Mutating a nanobody against a copepod glutaredoxin

The target was glutaredoxin-1 from Neocopepoda: MTNKDKSYVEGQIKSKKVFVISKTYCPFATKAKDVLKKYDISPENIEILEIDGSEFCEEIQDYMKSLTGARTVPRVFIGGECIGGGSETESLHKSKKLEPMLKNVGAI

The starting binder was a 115-residue nanobody: EVQLVESGGGLVQTGDSLRLSCAASGSSISSYAMAWFRQAPGKQRELVARVNTYGITNYADFAKVRFTISRDTAKQTVYLQMSSLRPEDTAVYYCAVLRKVDVYWGQGTQVTVSS

Computed backbone of the complex, before any changes:
């Protein structure tokens, strides 16, 4: 079963060093992905789930609201911990805090 | 395992401020994300605020302006400062430890805001 529903999202949060819930058309999601690309994260350590065409889009966004407090995209997880969205990801990068977080979980 | 004890709830008036406290025992709270949730009668339990192990905070939309989560790792305590309280804030407030997707709950503390 390759359904990318709530259970899939739970599994990714538990197992992936970096996990991003995104929509392909969202500028904030693009910003988060562009920031993360700067860090040479190995493909096995990062999963990006684009939900804008998924029949589970609403289900996943509802789950994100219950888990993280916001249903907006992107939702960015490092080591299973939500760091926020695109603005927060960029802020951590610019303040040089993002690299230590990525190293701490073994993503880089 | 972590044990959580909430305090600071009670009956207050519209416009009042109130600080909830959550004392943790067992494991250090610096190892876990901590959160406050609330559940009003007839509604689903909802996130109010969380702080992760890196100190990054996230708030529900209704809480962004009026509520502040903080923690004191030396005292093993997490706080929720609530201001400009309204009757719709009436709920049981739960402290929680978040381990990725797993949630461990306290007993809850009742906050009642009268008009």
């Amino acid at each position: 079963m390759t359904n990318k529903d709530k259970s899939y999202v739970e599994g990714q949060i538990k197992s992936k060093k970096v996990f991003v819930i995104s929509k392909t058309y969202c500028p904030f999601a693009t910003k988060a992905k562009d920031v993360l690309k700067k860090y040479d994260i190995s493909p096995e350590n990062i999963e990006i789930l684009e939900i804008d065409g998924s029949e589970f889009c609403e289900e996943i966004q509802d789950y994100m609201k219950s888990l993280t407090g916001a249903r907006t995209v992107p939702r960015v997880f490092i080591g299973g911990e939500c760091i926020g969205g695109g603005s927060e990801t960029e802020s951590l990068h610019k303040s040089k805090k993002l690299e230590p977080m990525l190293k701490n979980v073994g993503a880089i | 395992e972590v044990q959580l004890v909430e305090s600071g709830g009670g009956l207050v008036q519209t416009g009042d401020s109130l600080r909830l406290s959550c004392a943790a025992s067992g494991s250090s709270i610096s190892s876990y994300a901590m959160a406050w949730f609330r559940q009003a009668p007839g509604k689903q339990r909802e996130l109010v605020a969380r702080v992760n192990t890196y100190g990054i905070t996230n708030y529900a939309d209704f809480a962004k302006v009026r509520f502040t989560i903080s923690r004191d790792t030396a005292k093993q305590t997490v706080y929720l400062q609530m201001s400009s309280l309204r009757p719709e804030d009436t709920a049981v407030y739960y402290c929680a430890v978040l381990r990725k997707v797993d949630v461990y709950w306290g007993q809850g503390t009742q906050v009642t805001v009268s008009s």

The site combined target strand residues Glu81 to Gly84 with neighboring loops and helices. Numbering is sequential along each chain, rather than by an antibody scheme, and residues are the binder's unless marked as the target's. In CDR2, Asn52 hydrogen-bonded to the backbone of target Cys82, while Arg50, Tyr54 and Ile56 packed nearby. In CDR3, Lys100 and Val101 met the helix carrying target Glu10, Ile13 and Lys14. Framework Leu47 lay against target Thr68 and Gly69.

Every structure and binding verdict here was predicted from a model of the interface, and none was measured. Each variant was made from, and compared with, the best design so far, the incumbent.

1. Y54V shortened CDR2's Tyr54, which rested on target Met101. The predicted interaction suffered, and the starting design stayed. The variant could not be placed reliably, perhaps because this early interface depended on a reach that valine lacked.

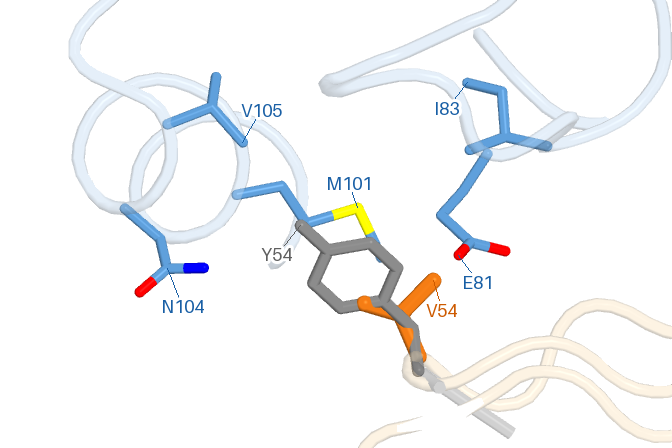
Y54V laid onto the incumbent's pose near target Ile83, Met101 and Val105, with the old side chain gray, the new one orange and target residues blue. These views use one predicted model apiece and draw its polar contacts as dashes; the discussion ignores those that don't recur across predictions.

2. Y54S exchanged the same ring on target Met101 for a small polar side chain. The variant was predicted to bind worse and was dropped. Its position was again uncertain, suggesting that a hydroxyl could not replace the ring in this setting.

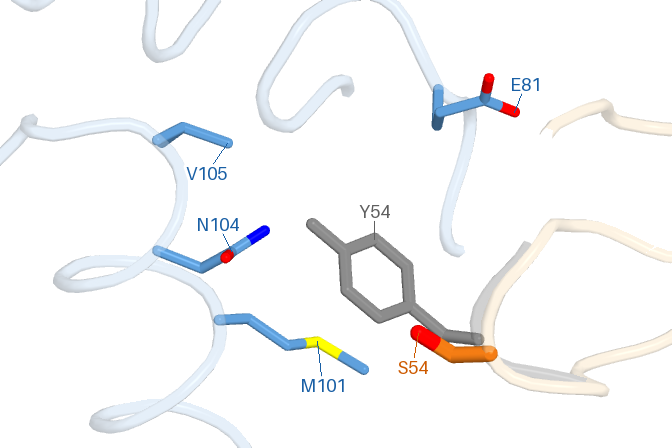
Y54S laid onto the incumbent's pose near target Glu81, Met101 and Val105.

3. T53H enlarged Thr53, which only grazed target Glu81. Modeled binding was reduced, and the incumbent stood. No dependable complex emerged; the imidazole may have been too bulky beside the strand.

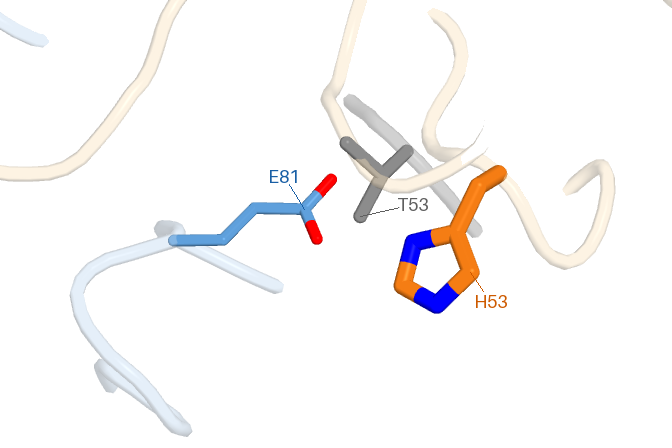
T53H beside target Glu81.

4. Y54W put a larger ring in place of the tyrosine on target Met101. The computed verdict was beneficial, and this variant became the incumbent. Trp54 packed against target Ile78, Met101 and Val105, and Asn52 gained contact with target Glu81. The indole probably covered more of this hydrophobic patch.

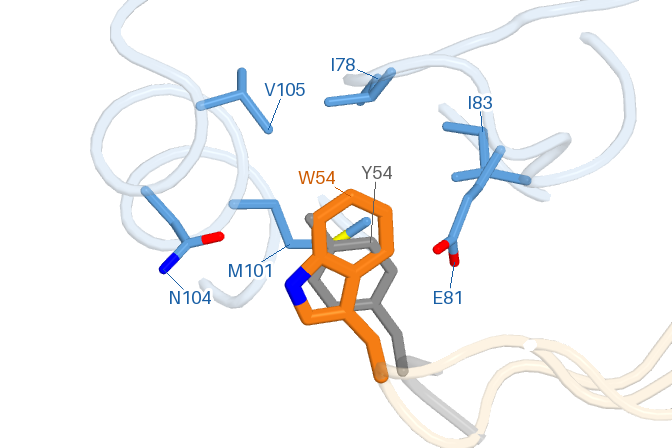
Y54W among target Ile78, Met101 and Val105.

5. N52L, N58Q and V103H came together. Asn52 had touched target Glu81 and bonded to the backbone of target Cys82, Asn58 had brushed target Thr68 and the strand, and CDR3's Val103 had no lasting contact. The trio appeared to improve predicted binding and was carried forward. Leu52 kept the packing without the hydrogen bond, Gln58 bonded to the backbone of target Ile83, and His103 packed on target Leu67 and bonded to its backbone. Arg50 traded its own bond to that backbone for packing on target Cys82, while Leu47 left target Thr68 and Ile56 left target Ile83. The new backbone bonds plausibly outweighed the losses, though this variant could not apportion credit.

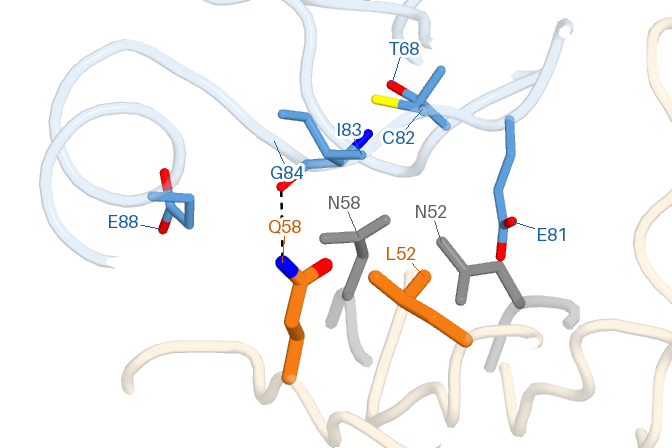
N52L and N58Q along target Glu81, Cys82, Ile83 and Gly84.

6. T53S removed a methyl from Thr53, which now packed against target Glu81 and hydrogen-bonded to it through both backbone and side chain. The modeled interaction was essentially unaffected, so threonine stayed. Serine lost the packing but kept the bonding, and Ile56 picked up target Leu92. The hydroxyl seemed to matter more than the methyl.

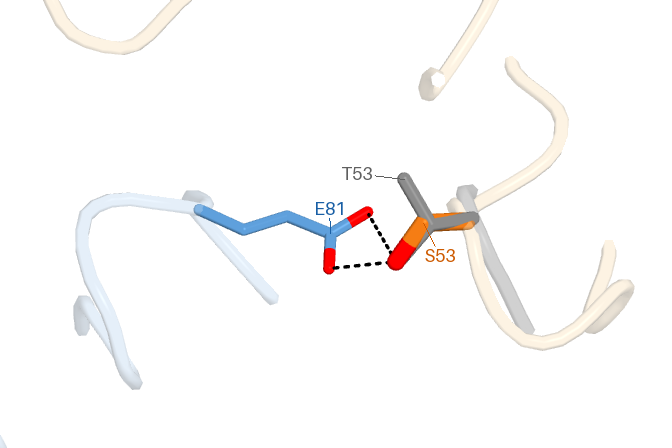
T53S beside target Glu81.

7. Q58N shortened the glutamine that bonded to the backbone of target Ile83. The variant was expected to bind worse and was set aside. Asn58 merely skimmed target Ile83, Gly84 and Glu88. With one methylene fewer, the amide presumably reached the backbone less easily.

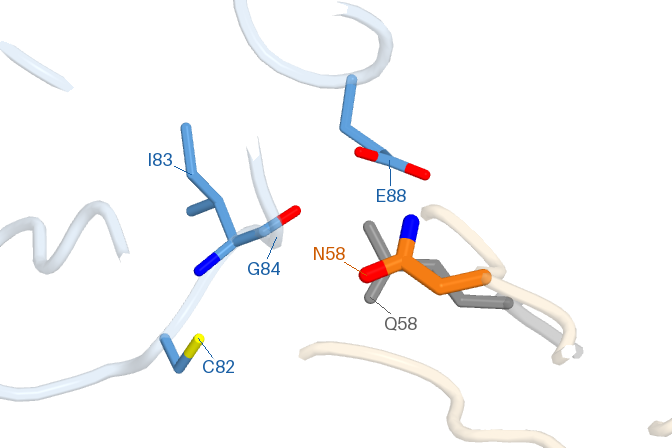
Q58N near target Ile83, Gly84 and Glu88.

8. W54E, K100Q and V101D altered Trp54 on target Met101, Lys100 on target Gly80 and the backbone of target Lys14, and Val101 against target Glu10, Ile13 and Lys14. Predicted binding fell sharply, and all were discarded. The model found no convincing arrangement. Carboxylates on partly hydrophobic surfaces, including one near target Glu10, were plausible liabilities, but the effects could not be separated.

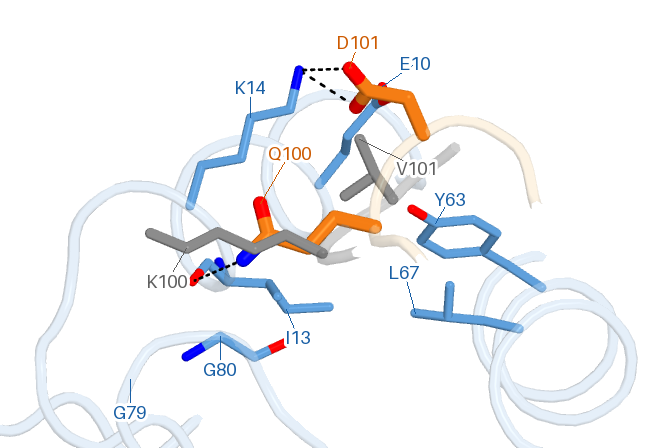
K100Q and V101D near target Glu10, Ile13, Lys14 and Gly80.

9. T57P replaced CDR2's Thr57, which had no persistent contact with the target. The prediction was favorable, and the variant took over as incumbent. Pro57 made no steady contact either, so contacts did not explain the gain. Proline restricts the backbone and may have steadied the segment between Ile56 and Gln58.

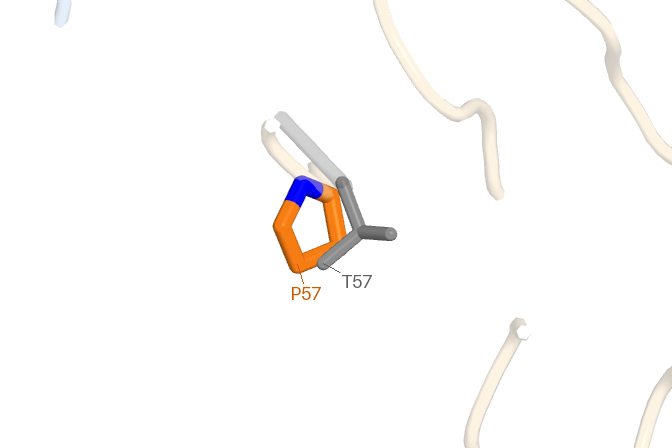
T57P, with no target residue close enough to draw.

10. T53S was tried again, now alongside Pro57, with Thr53 still packed against and hydrogen-bonded to target Glu81. This time it appeared to improve modeled binding and was kept. Ser53 preserved the bonding and shed the packing, just as before. The contacts did not account for the different outcome, although the proline may have changed what the loop preferred.

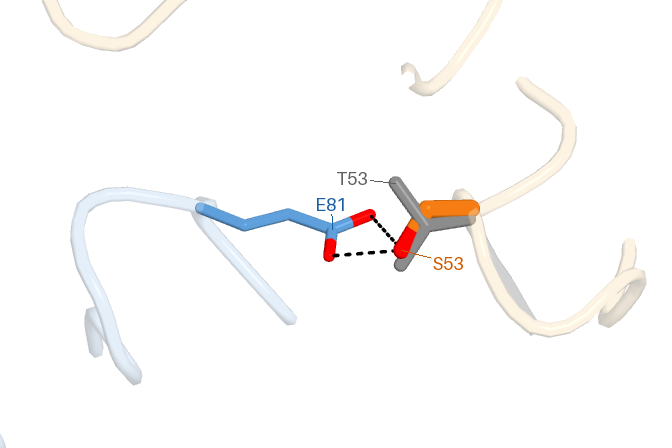
T53S beside target Glu81 in the Pro57 background.

11. L52F, S53N and Q58N changed Leu52 on target Glu81 and Ile83, Ser53 bonded to target Glu81, and Gln58 bonded to the backbone of target Ile83. The computed interaction suffered badly, leaving the incumbent in place. No trustworthy pose was found. Larger side chains at 52 and 53 may have crowded the strand, but Q58N had already been unfavorable alone.

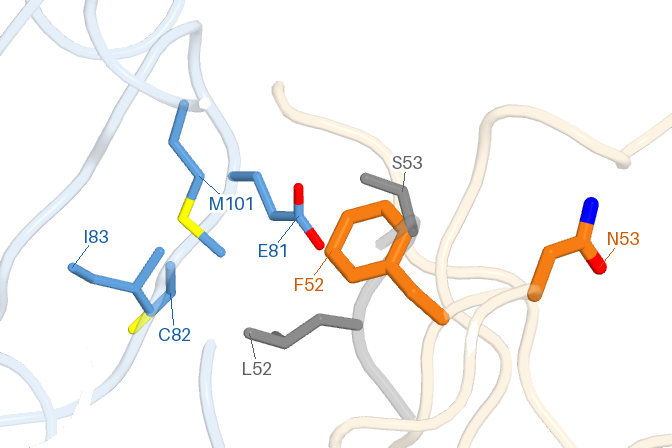
L52F and S53N laid onto the incumbent's pose near target Glu81, Cys82 and Ile83.

12. A33P, L52H and Q58R replaced CDR1's Ala33, at the fringe of target Glu81, along with Leu52 on target Glu81 and Ile83 and Gln58 on the backbone of target Ile83. The variant was predicted to bind far worse and was rejected. Its placement was unresolved. Proline could have distorted CDR1, or histidine and arginine could have fitted the strand poorly.

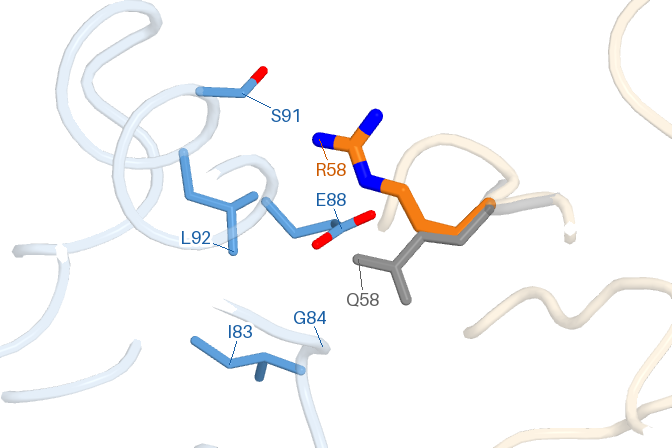
Q58R laid onto the incumbent's pose near target Ile83, Gly84 and Glu88.

13. Q58N was retested alone, with Gln58 still bonded to the backbone of target Ile83. Expected binding was greatly reduced, and glutamine stayed. This time the complex could not be modeled with confidence, which strengthened the inference that amide length mattered here.

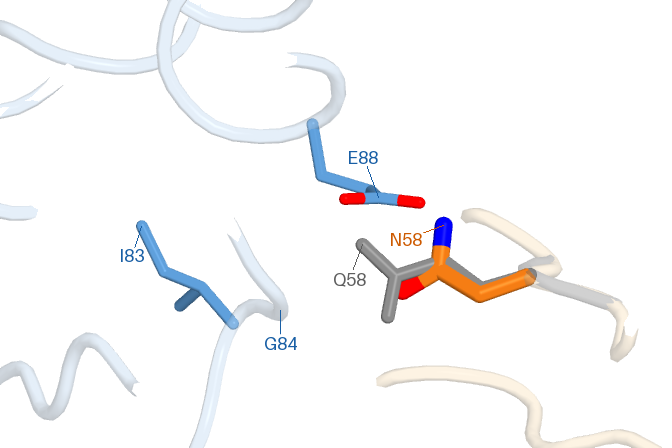
Q58N laid onto the incumbent's pose near target Ile83, Gly84 and Glu88.

14. W54S removed the indole, which by now lay against target Pro100, Met101 and Asn104. The modeled effect was beneficial, and the variant became the incumbent. Ser54 scarcely reached target Met101, and Leu47 lost target Gly69, so the contacts offered no explanation. Serine here had been unfavorable in the starting design; perhaps the ring was useful only until other positions anchored the loop.

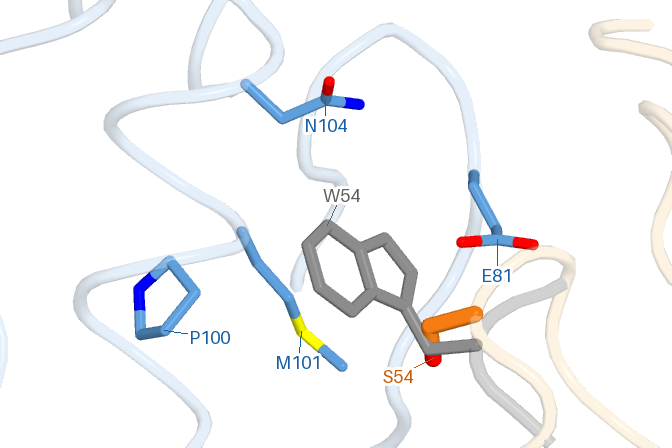
W54S near target Pro100, Met101 and Asn104.

15. Q58N, K100G and V101T altered Gln58 on the backbone of target Ile83, Lys100 on target Gly80 and the backbone of target Lys14, and Val101 on target Glu10, Ile13 and Lys14. Together they appeared to impair predicted binding severely and were not kept. Gly100 lost the hydrogen bond and only brushed target Leu67 and Gly80. Yet Asn58 held its bond, and Thr101 retained valine's contacts while bonding to target Glu10 and touching target Leu67. Arg50, Leu52 and Ile56 also gained contacts. Losing the lysine was a plausible cause, though it was not isolated.

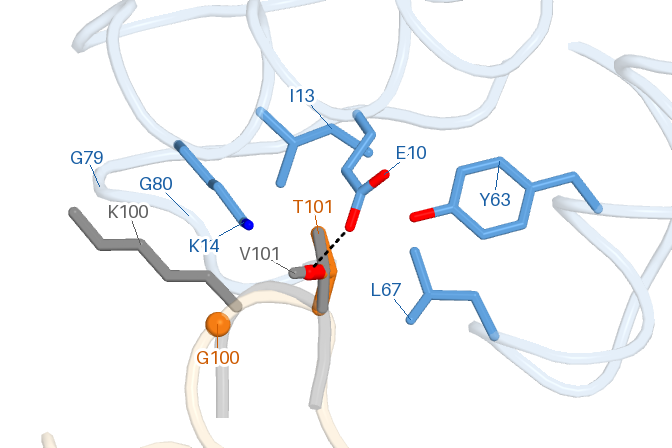
V101T and K100G near target Glu10, Ile13, Lys14 and Gly80.

16. L52P, I56M and V101T replaced Leu52 on target Glu81, Ile56 on target Leu92 and Lys97, and Val101 on target Glu10, Ile13 and Lys14. The predicted interaction suffered heavily, and the incumbent remained. The variant had no well-defined position. Proline may have bent CDR2 out of shape, though the other mutations could also have contributed.

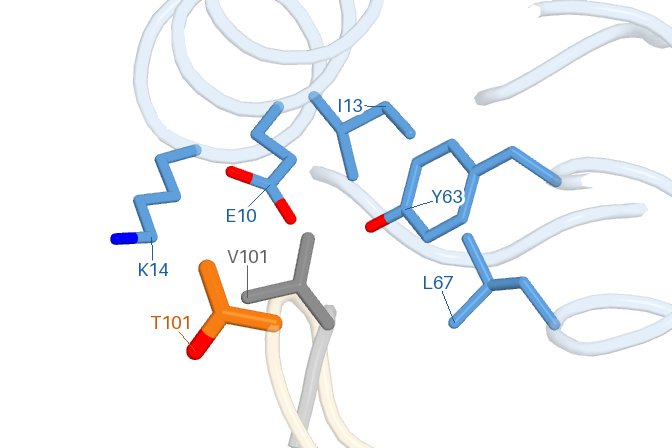
V101T laid onto the incumbent's pose near target Glu10, Ile13 and Lys14.

17. S31K lengthened and charged CDR1's Ser31, which had no stable target contact. The variant was predicted to bind about as well and was not adopted. Lys31 also found no steady partner, probably because it lay outside the interface.

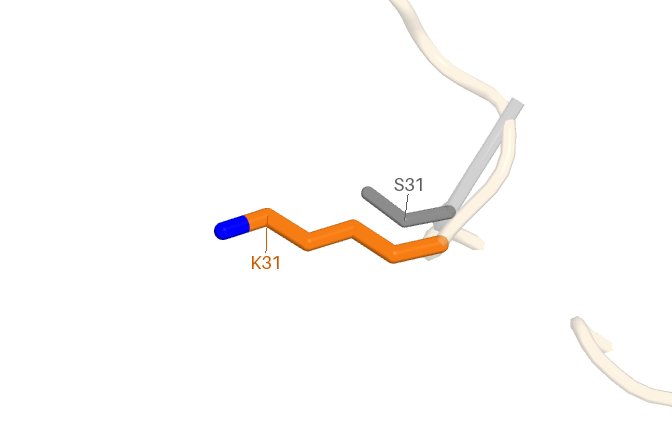
S31K, with no target residue close enough to draw.

The best design was variant 14, carrying N52L, T53S, Y54S, T57P, N58Q and V103H. It had a confidently modeled interface and was predicted to bind far better than the start.

Its sequence was: EVQLVESGGGLVQTGDSLRLSCAASGSSISSYAMAWFRQAPGKQRELVARVLSSGIPQYADFAKVRFTISRDTAKQTVYLQMSSLRPEDTAVYYCAVLRKVDHYWGQGTQVTVSS

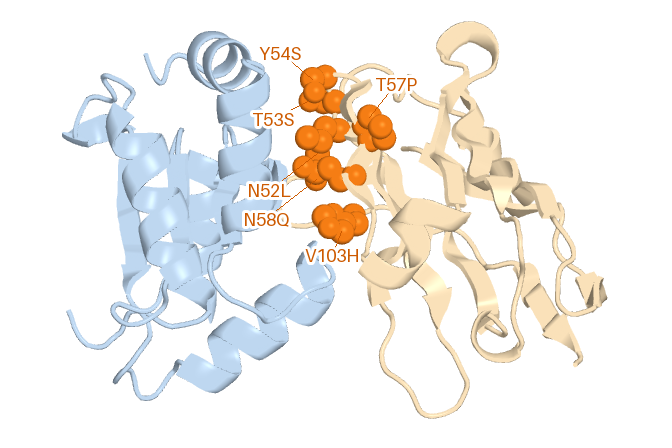
The final complex, with the target pale blue, the binder pale orange and side chains that differ from the start as orange spheres.

Against this target, the predictions favored a CDR2 fitted closely to the strand: leucine at 52 and a small hydroxyl at 53 against target Glu81, and glutamine at 58 reaching the backbone of target Ile83. Arg50 bonded to the backbone of target Thr68 and packed on target Cys82, while hydrophobic Ile56 covered target Leu92 and Lys97. Proline was favored at 57 without steady contact. Position 54 depended on context, preferring tryptophan early and serine later.

In CDR3, the favored design held lysine at 100 for the backbone of target Lys14, valine at 101 against target Glu10, Ile13 and Lys14, and histidine at 103 on target Leu67, though none was tested alone. The predictions argued most directly against asparagine at 58 and, in the starting design, histidine at 53 or small residues at 54. Rings at 52, and replacements at 100 or 101, also looked unfavorable, but only in combination with other mutations.